Researcher: A phenylalanine followed by two prolines stands out in a loop near the start of our target, the HigA family addiction module antidote protein from Rhizobium rosettiformans.

The target sequence, possibly one domain of the protein, is: MSDFPPVHPGEVLIGDFLKPLGLSQKVLAKALCISQTHISDVVNGRRAISAETALRLSRYFGTTAEFWIGMQATYELELARDHYQHIIDAEVKPCIA

The starting nanobody is: QVQLQESGGGLVQAGGSLRLSCTASGRGFSDYAIGWFRQAPGKDREFVAAISFNGRRTDNAGSVKGRFTISRDNAKNTVYLQMNSLKPEDTAVYYCAAGWGSYRMSPSSVGYWGQGTQVTVSS

The predicted pose of the binder on its target:
Amino acid sequence: MSDFPPVHPGEVLIGDFLKPLGLSQKVLAKALCISQTHISDVVNGRRAISAETALRLSRYFGTTAEFWIGMQATYELELARDHYQHIIDAEVKPCIA
Amino acid sequence: QVQLQESGGGLVQAGGSLRLSCTASGRGFSDYAIGWFRQAPGKDREFVAAISFNGRRTDNAGSVKGRFTISRDNAKNTVYLQMNSLKPEDTAVYYCAAGWGSYRMSPSSVGYWGQGTQVTVSS
């Protein structure tokens, strides 16, 4: 098991794209044609990366859109497991024929 | 969408070294974090090491820290596990694993597995 908490795609955006490329959030927002508030919310983990935002990021950075969506989905599942798995195991029975 | 092929396993004496390779086919190799897991007979598959999609971040299990080094060459679609100072306890089937971009890896978060390569360390 990894020692790391779930990784929001915003952490990857800052640490592996913006910082190495010397790009500010303001410059990125302008380049993607979306608001700076939208970018700030994604970076700080307050907003999920939507399919549309994933397509904009993929075009700008040369990734696939699936890269961003996959990270978002993984983050959400890991977070949900941490908070709800115990409850779900207690109240939802497997479908046994 | 990615298929993983391990190679480089074999028989080695304790204290020796091996280098495992994981080569990917399919699209988007440079989008994946790649990890190595291993499974000894009668035991659960355990995390060994992982490397982020761009190679800037790595993580190693405590039991192999200082002995194993993970690296990647995205031009060759290949991840390497350099295993030094091998011990009989390292004997296992080693599996390459791929997950999206993040280097956090557990068996439940792996999207794609290779078929495994046997490493046997004799005393």

Numbering runs sequentially along each chain, without an antibody scheme. What kind of evidence do we have?

Modeller: Every structure and every change in binding is a computer prediction, with nothing measured. Each mutant is compared with the parent sequence, meaning the best nanobody so far.

Researcher: What does Arg104Thr do in the nanobody's CDR3?

Modeller: The starting nanobody has no reliable placement on the target, so the contacts of all its residues are unknown. This replacement is predicted to be harmful, and the placement stays uncertain.

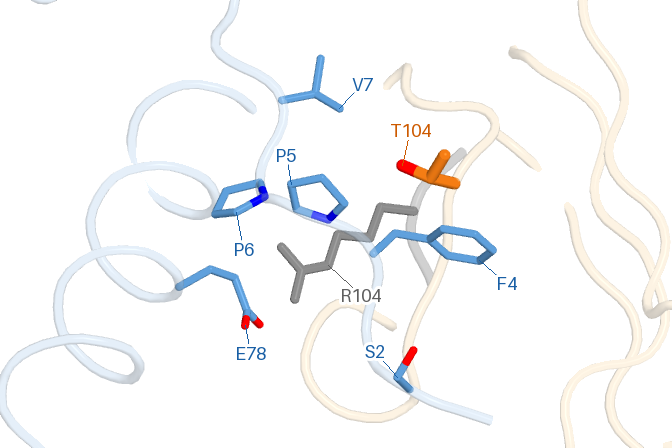
Arg104Thr near target Phe4, Pro6 and Glu78, with the old side chain gray, the new one orange and target residues blue. Throughout, dashed lines are the polar contacts of just the one model drawn; a bond that most other predictions lack is treated as absent in the text.

Researcher: And Trp100Glu, also in CDR3?

Modeller: It is inferior by the score. Losing a large aromatic surface may matter, but there is no trustworthy pose to confirm that.

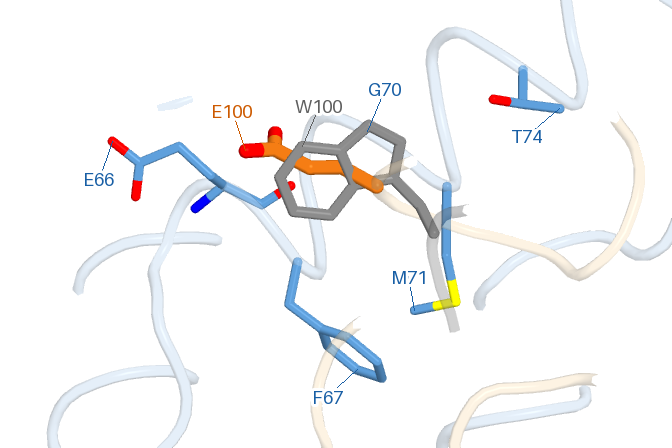
Trp100Glu near target Glu66, Phe67, Gly70 and Met71.

Researcher: What about Arg104Tyr?

Modeller: It is predicted to be harmless, with no clear gain, so it is not kept. The tyrosine does take a defined position, lying against target Ser2, Phe4, Pro5, Pro6 and Glu78 and hydrogen bonding to that glutamate.

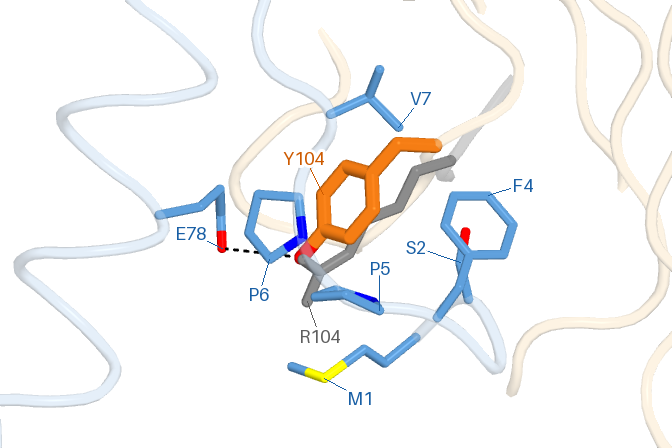
Arg104Tyr near target Ser2, Phe4, Pro5, Pro6 and Glu78.

Researcher: Further along CDR3, how does Pro107Leu fare?

Modeller: It comes out about level with the parent sequence, which stays. The leucine finds no lasting partner on the target.

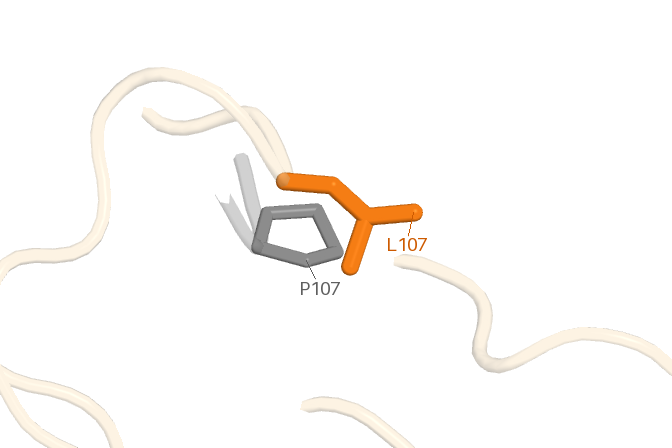
Pro107Leu, with no target residue close enough to draw.

Researcher: And its neighbour, Ser108Thr?

Modeller: Predicted binding is essentially unchanged, and the replacement is left behind. Threonine retains a hydroxyl and only grazes target Arg81.

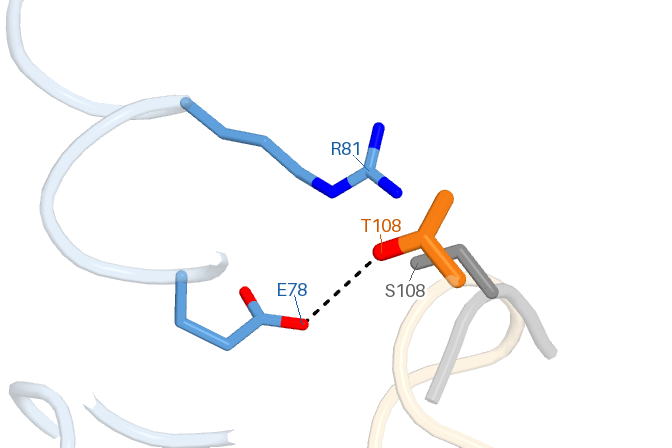
Ser108Thr near target Glu78 and Arg81.

Researcher: Suppose Phe53Thr and Asn54Ala in CDR2 come with Arg104Ile.

Modeller: Together they are predicted to weaken binding. The mutant cannot be placed reliably, and no one replacement can be blamed.

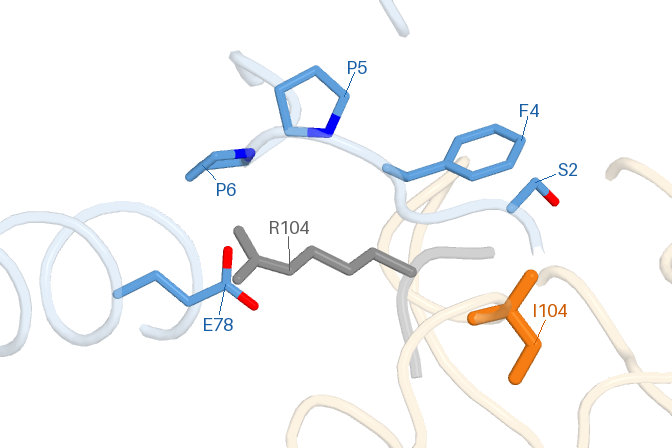
Arg104Ile near target Phe4, Pro5, Pro6 and Glu78.

Researcher: What happens with Ser109Ala in CDR3?

Modeller: Removing this hydroxyl is predicted to be harmless but no help. The pose remains unresolved, and serine stays.

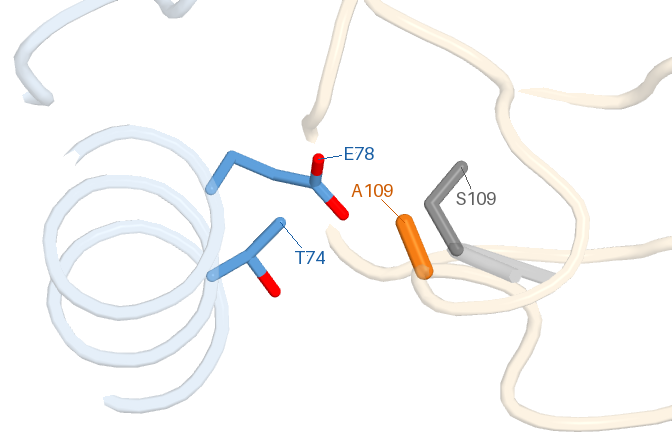
Ser109Ala near target Thr74 and Glu78.

Researcher: How about Asp31Leu in CDR1, Asp59Leu in CDR2 and Gly101Trp in CDR3?

Modeller: The combination is predicted to diminish binding. No dependable pose emerges, suggesting that extra hydrophobic surface at these positions is not enough.

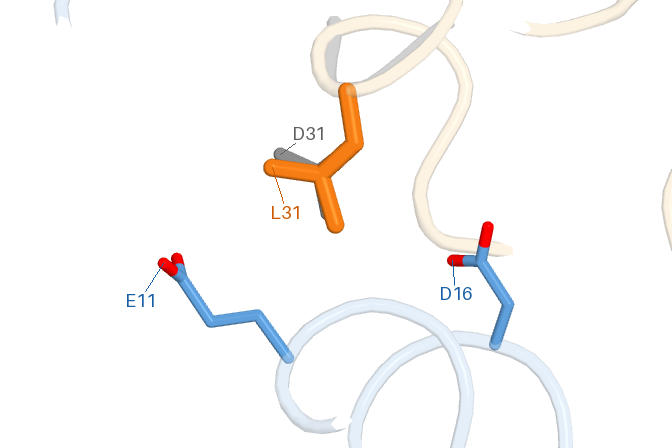
Asp31Leu near target Glu11 and Asp16, with the old binder laid onto the new pose.

Researcher: And Tyr32Phe in CDR1, combined with Arg104Tyr and Pro107Leu?

Modeller: The modelled interface improves, and this mutant becomes the parent sequence. Tyr104 rests on target Phe4, Pro5, Pro6 and Glu78, hydrogen bonding to the last, while Phe32 and Leu107 make no steady target contact. An aromatic ring plausibly suits that proline-rich loop, but neither Arg104Tyr nor Pro107Leu helps alone and Tyr32Phe is not isolated, so the credit belongs to the combination.

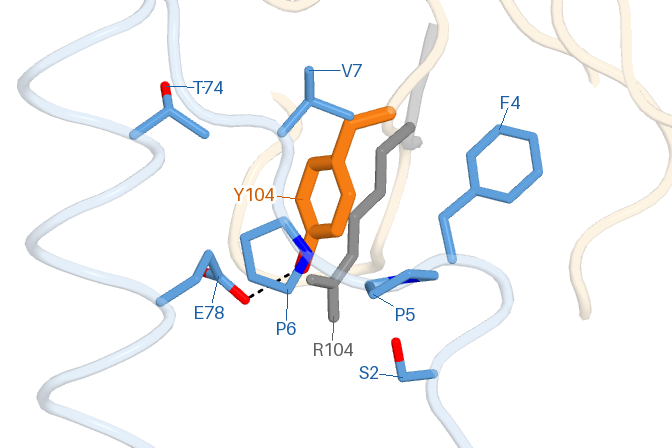
Arg104Tyr near target Phe4, Pro5, Pro6, Thr74 and Glu78.

Researcher: From there, what does Tyr104Val do?

Modeller: It removes the ring and hydroxyl that span the target's loop and Glu78, and is predicted to be harmful. The placement becomes uncertain, perhaps because valine is too short and its side chain cannot hydrogen bond.

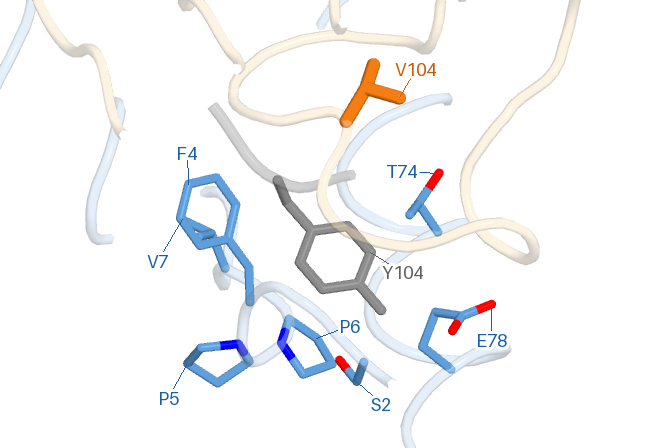
Tyr104Val laid onto the earlier pose, near target Phe4, Pro6 and Glu78.

Researcher: What of Phe53Asp, Trp100Ala and Tyr103Met together?

Modeller: Phe53 sits against target Asp16, Phe17 and Phe67. In CDR3, Trp100 covers target Glu66, Phe67, Gly70 and Met71, and Tyr103 meets target Phe4. The mutant is far inferior by the score and has no reliable pose. Stripping three aromatic side chains probably costs much hydrophobic packing, though their shares cannot be separated.

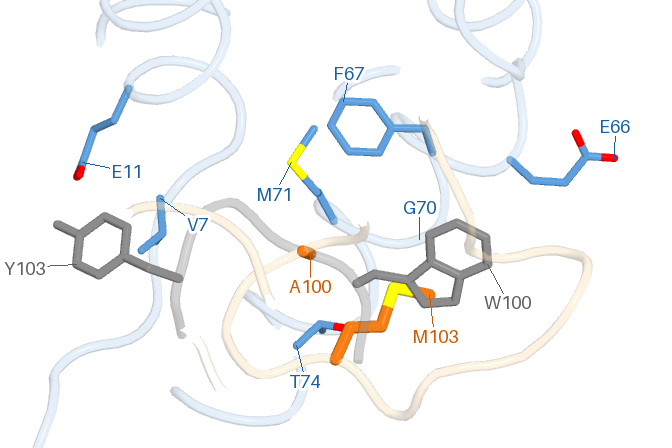
Trp100Ala and Tyr103Met near target Val7, Phe67, Gly70 and Met71.

Researcher: And Gly111Val, toward the end of CDR3?

Modeller: The glycine has no consistent contact with the target. The replacement is predicted to be helpful and joins the parent sequence. Valine has no such contact either, so contacts don't explain the gain. It might restrict the loop's flexibility.

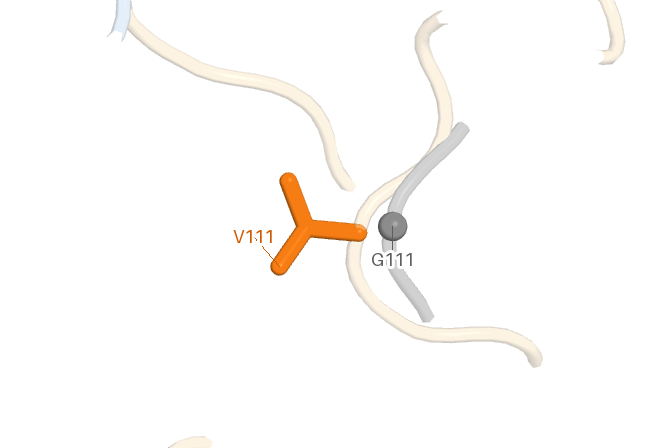
Gly111Val, with no target residue within drawing range.

Researcher: How do Asn54Asp, Tyr103Lys and Tyr104Phe fare?

Modeller: Asn54 hydrogen bonds to target Asp16, and Tyr103 touches target Phe4 and Val7. Tyr104 lies along target Ser2, Phe4, Pro5 and Pro6, keeping its bond to Glu78. This set is predicted to weaken binding greatly, and leaves no clear pose. The new aspartate may repel target Asp16, lysine lacks a ring and phenylalanine lacks the hydroxyl, so any could contribute.

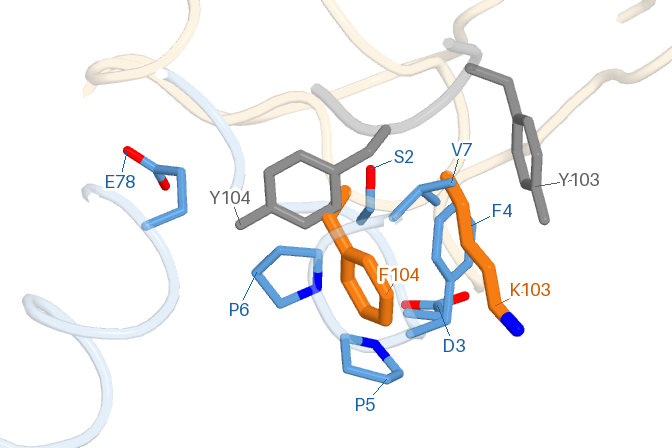
Tyr104Phe and Tyr103Lys laid onto the earlier pose, near target Phe4, Val7 and Glu78.

Researcher: What about Arg57Lys in CDR2, with Tyr104Ile and Ser108Asp?

Modeller: Arg57 forms a salt bridge with target Asp16, and Tyr104 has the contacts just described. Ser108 hydrogen bonds to target Glu78 and Arg81 and leans on the latter. By the score, the mutant is far inferior. Its placement is unresolved, but losing the tyrosine and putting an acid beside target Glu78 are both plausible costs.

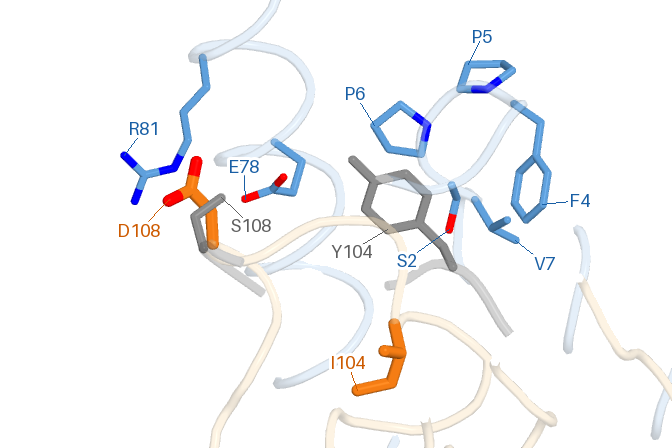
Tyr104Ile and Ser108Asp laid onto the earlier pose, near target Phe4, Glu78 and Arg81.

Researcher: And Asp31Thr, Tyr103Trp and Tyr104Arg?

Modeller: Asp31 hydrogen bonds to target Thr64 and touches Phe67, while both tyrosines line the target's N-terminal loop. The modelled interface deteriorates sharply. Thr31 keeps target Phe67 but loses the hydrogen bond, and Trp103 reaches target Phe4, Val7 and Glu11. Arg104 meets target Phe4 and Pro6 and forms a salt bridge with Glu78, but gives up Ser2 and Pro5. Nanobody Ser102 also loses target Val7. The new contacts apparently cannot offset the losses.

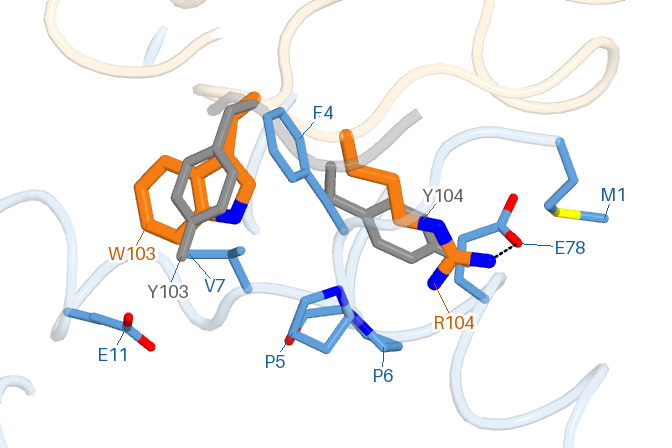
Tyr104Arg and Tyr103Trp near target Phe4, Val7, Glu11 and Glu78.

Researcher: What does Ala33Gly do in CDR1?

Modeller: The alanine makes no lasting target contact. Its replacement is predicted to boost binding greatly and is carried forward. Glycine has no steady partner either, so the cause may be indirect, such as room or backbone freedom for the loops to settle.

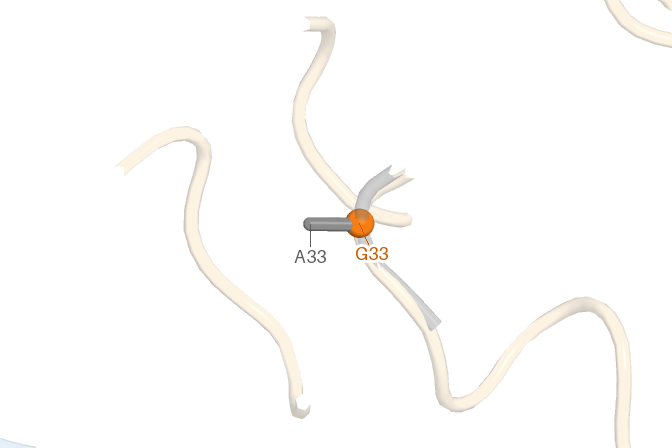
Ala33Gly, with no target residue near enough to show.

Researcher: And Tyr104Arg by itself?

Modeller: The tyrosine still spans target Ser2, Phe4, Pro5, Pro6 and Glu78. Arginine here is predicted to be very harmful. It touches target Phe4, Pro5 and Pro6 and hydrogen bonds to the Phe4 backbone, but loses Ser2 and Glu78. Although nanobody Arg57 gains a salt bridge with target Asp16, a flexible charged chain seems a poor substitute for a ring bearing a hydroxyl.

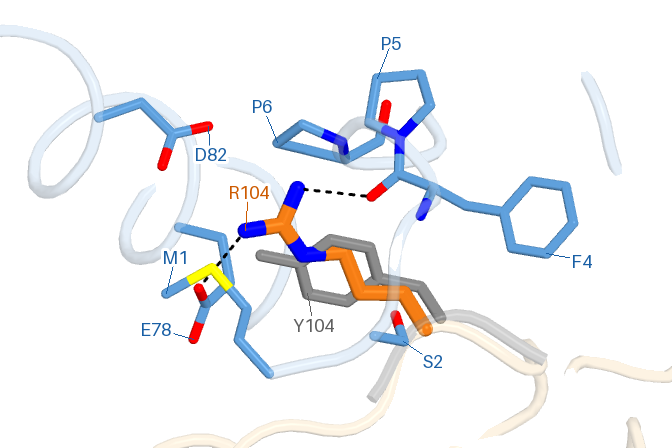
Tyr104Arg near target Phe4, Pro5, Pro6 and Glu78.

Researcher: How about Arg56Glu and Arg57Asn in CDR2, with Ser106Leu in CDR3?

Modeller: Arg56 rests on target Pro20, and Arg57 just brushes target Gly15 and Asp16. Ser106 touches target Met1 and hydrogen bonds to Glu78. The trio is predicted to diminish binding severely, with no dependable pose. Shifting CDR2 toward negative charge near target Asp16 may hurt, as may losing the serine hydroxyl.

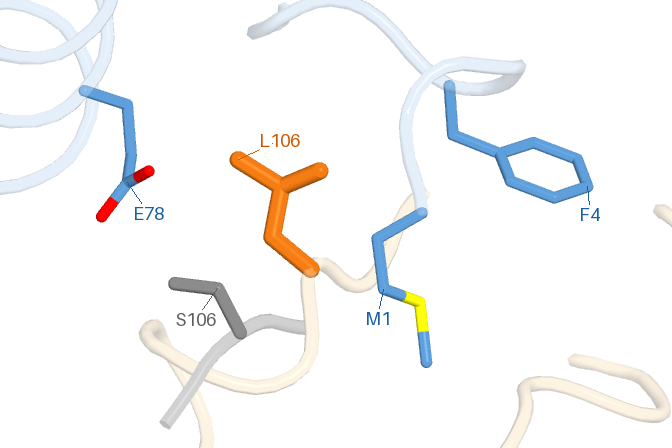
Ser106Leu near target Met1, Phe4 and Glu78.

Researcher: And Arg57Gly alone?

Modeller: That arginine has only its glancing contact with target Gly15 and Asp16. With glycine, the modelled interface deteriorates greatly, and the position has no steady contact. So small a loss hardly explains the result. The positive charge may complement the acidic surface nearby, or glycine may loosen CDR2.

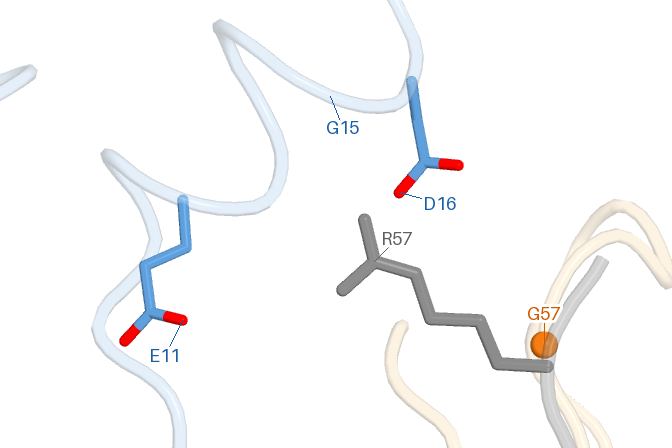
Arg57Gly near target Glu11, Gly15 and Asp16.

Researcher: Which design is best overall?

Modeller: The one carrying Tyr32Phe, Ala33Gly, Arg104Tyr, Pro107Leu and Gly111Val. It is far superior to the start by the score, and its interface is predicted with confidence.

Its sequence is: QVQLQESGGGLVQAGGSLRLSCTASGRGFSDFGIGWFRQAPGKDREFVAAISFNGRRTDNAGSVKGRFTISRDNAKNTVYLQMNSLKPEDTAVYYCAAGWGSYYMSLSSVVYWGQGTQVTVSS

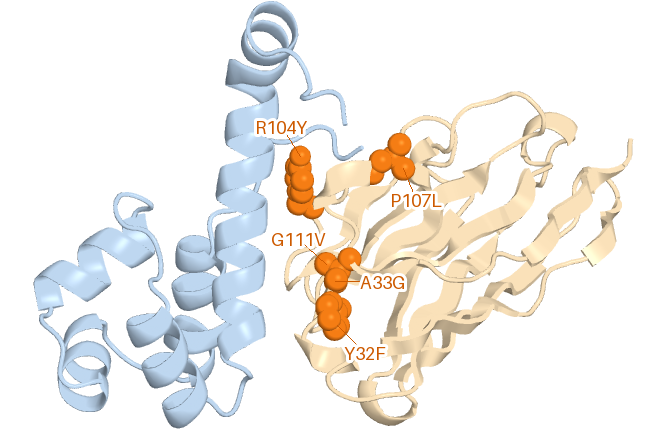
The whole final complex, with the target pale blue, the binder pale orange and side chains that differ from the start as orange spheres.

Researcher: So what does this target want from a binder?

Modeller: The predictions favor tyrosine at nanobody position 104, with its ring on the target's N-terminal loop and a hydrogen bond to target Glu78. Tyr103 adds packing on target Phe4, and the Met105 backbone pairs with target Ser2. Aromatic Phe53 and Trp100 cover the helical patch around target Phe17, Phe67 and Met71.

Small polar side chains supply further hydrogen bonds: Asp31 to target Thr64, Asn54 to target Asp16, and Ser106 and Ser108 to target Glu78. Most of these roles rest on modelled contacts and combined replacements. Single replacements support Trp100, Tyr104 and Arg57, as well as Gly33 and Val111, which seem to act indirectly.

The predictions argue against stripping the aromatic rings, putting arginine or an aliphatic side chain at 104, and replacing Arg57 with glycine. More tentatively, they favor keeping new acidic residues away from target Asp16 and Glu78.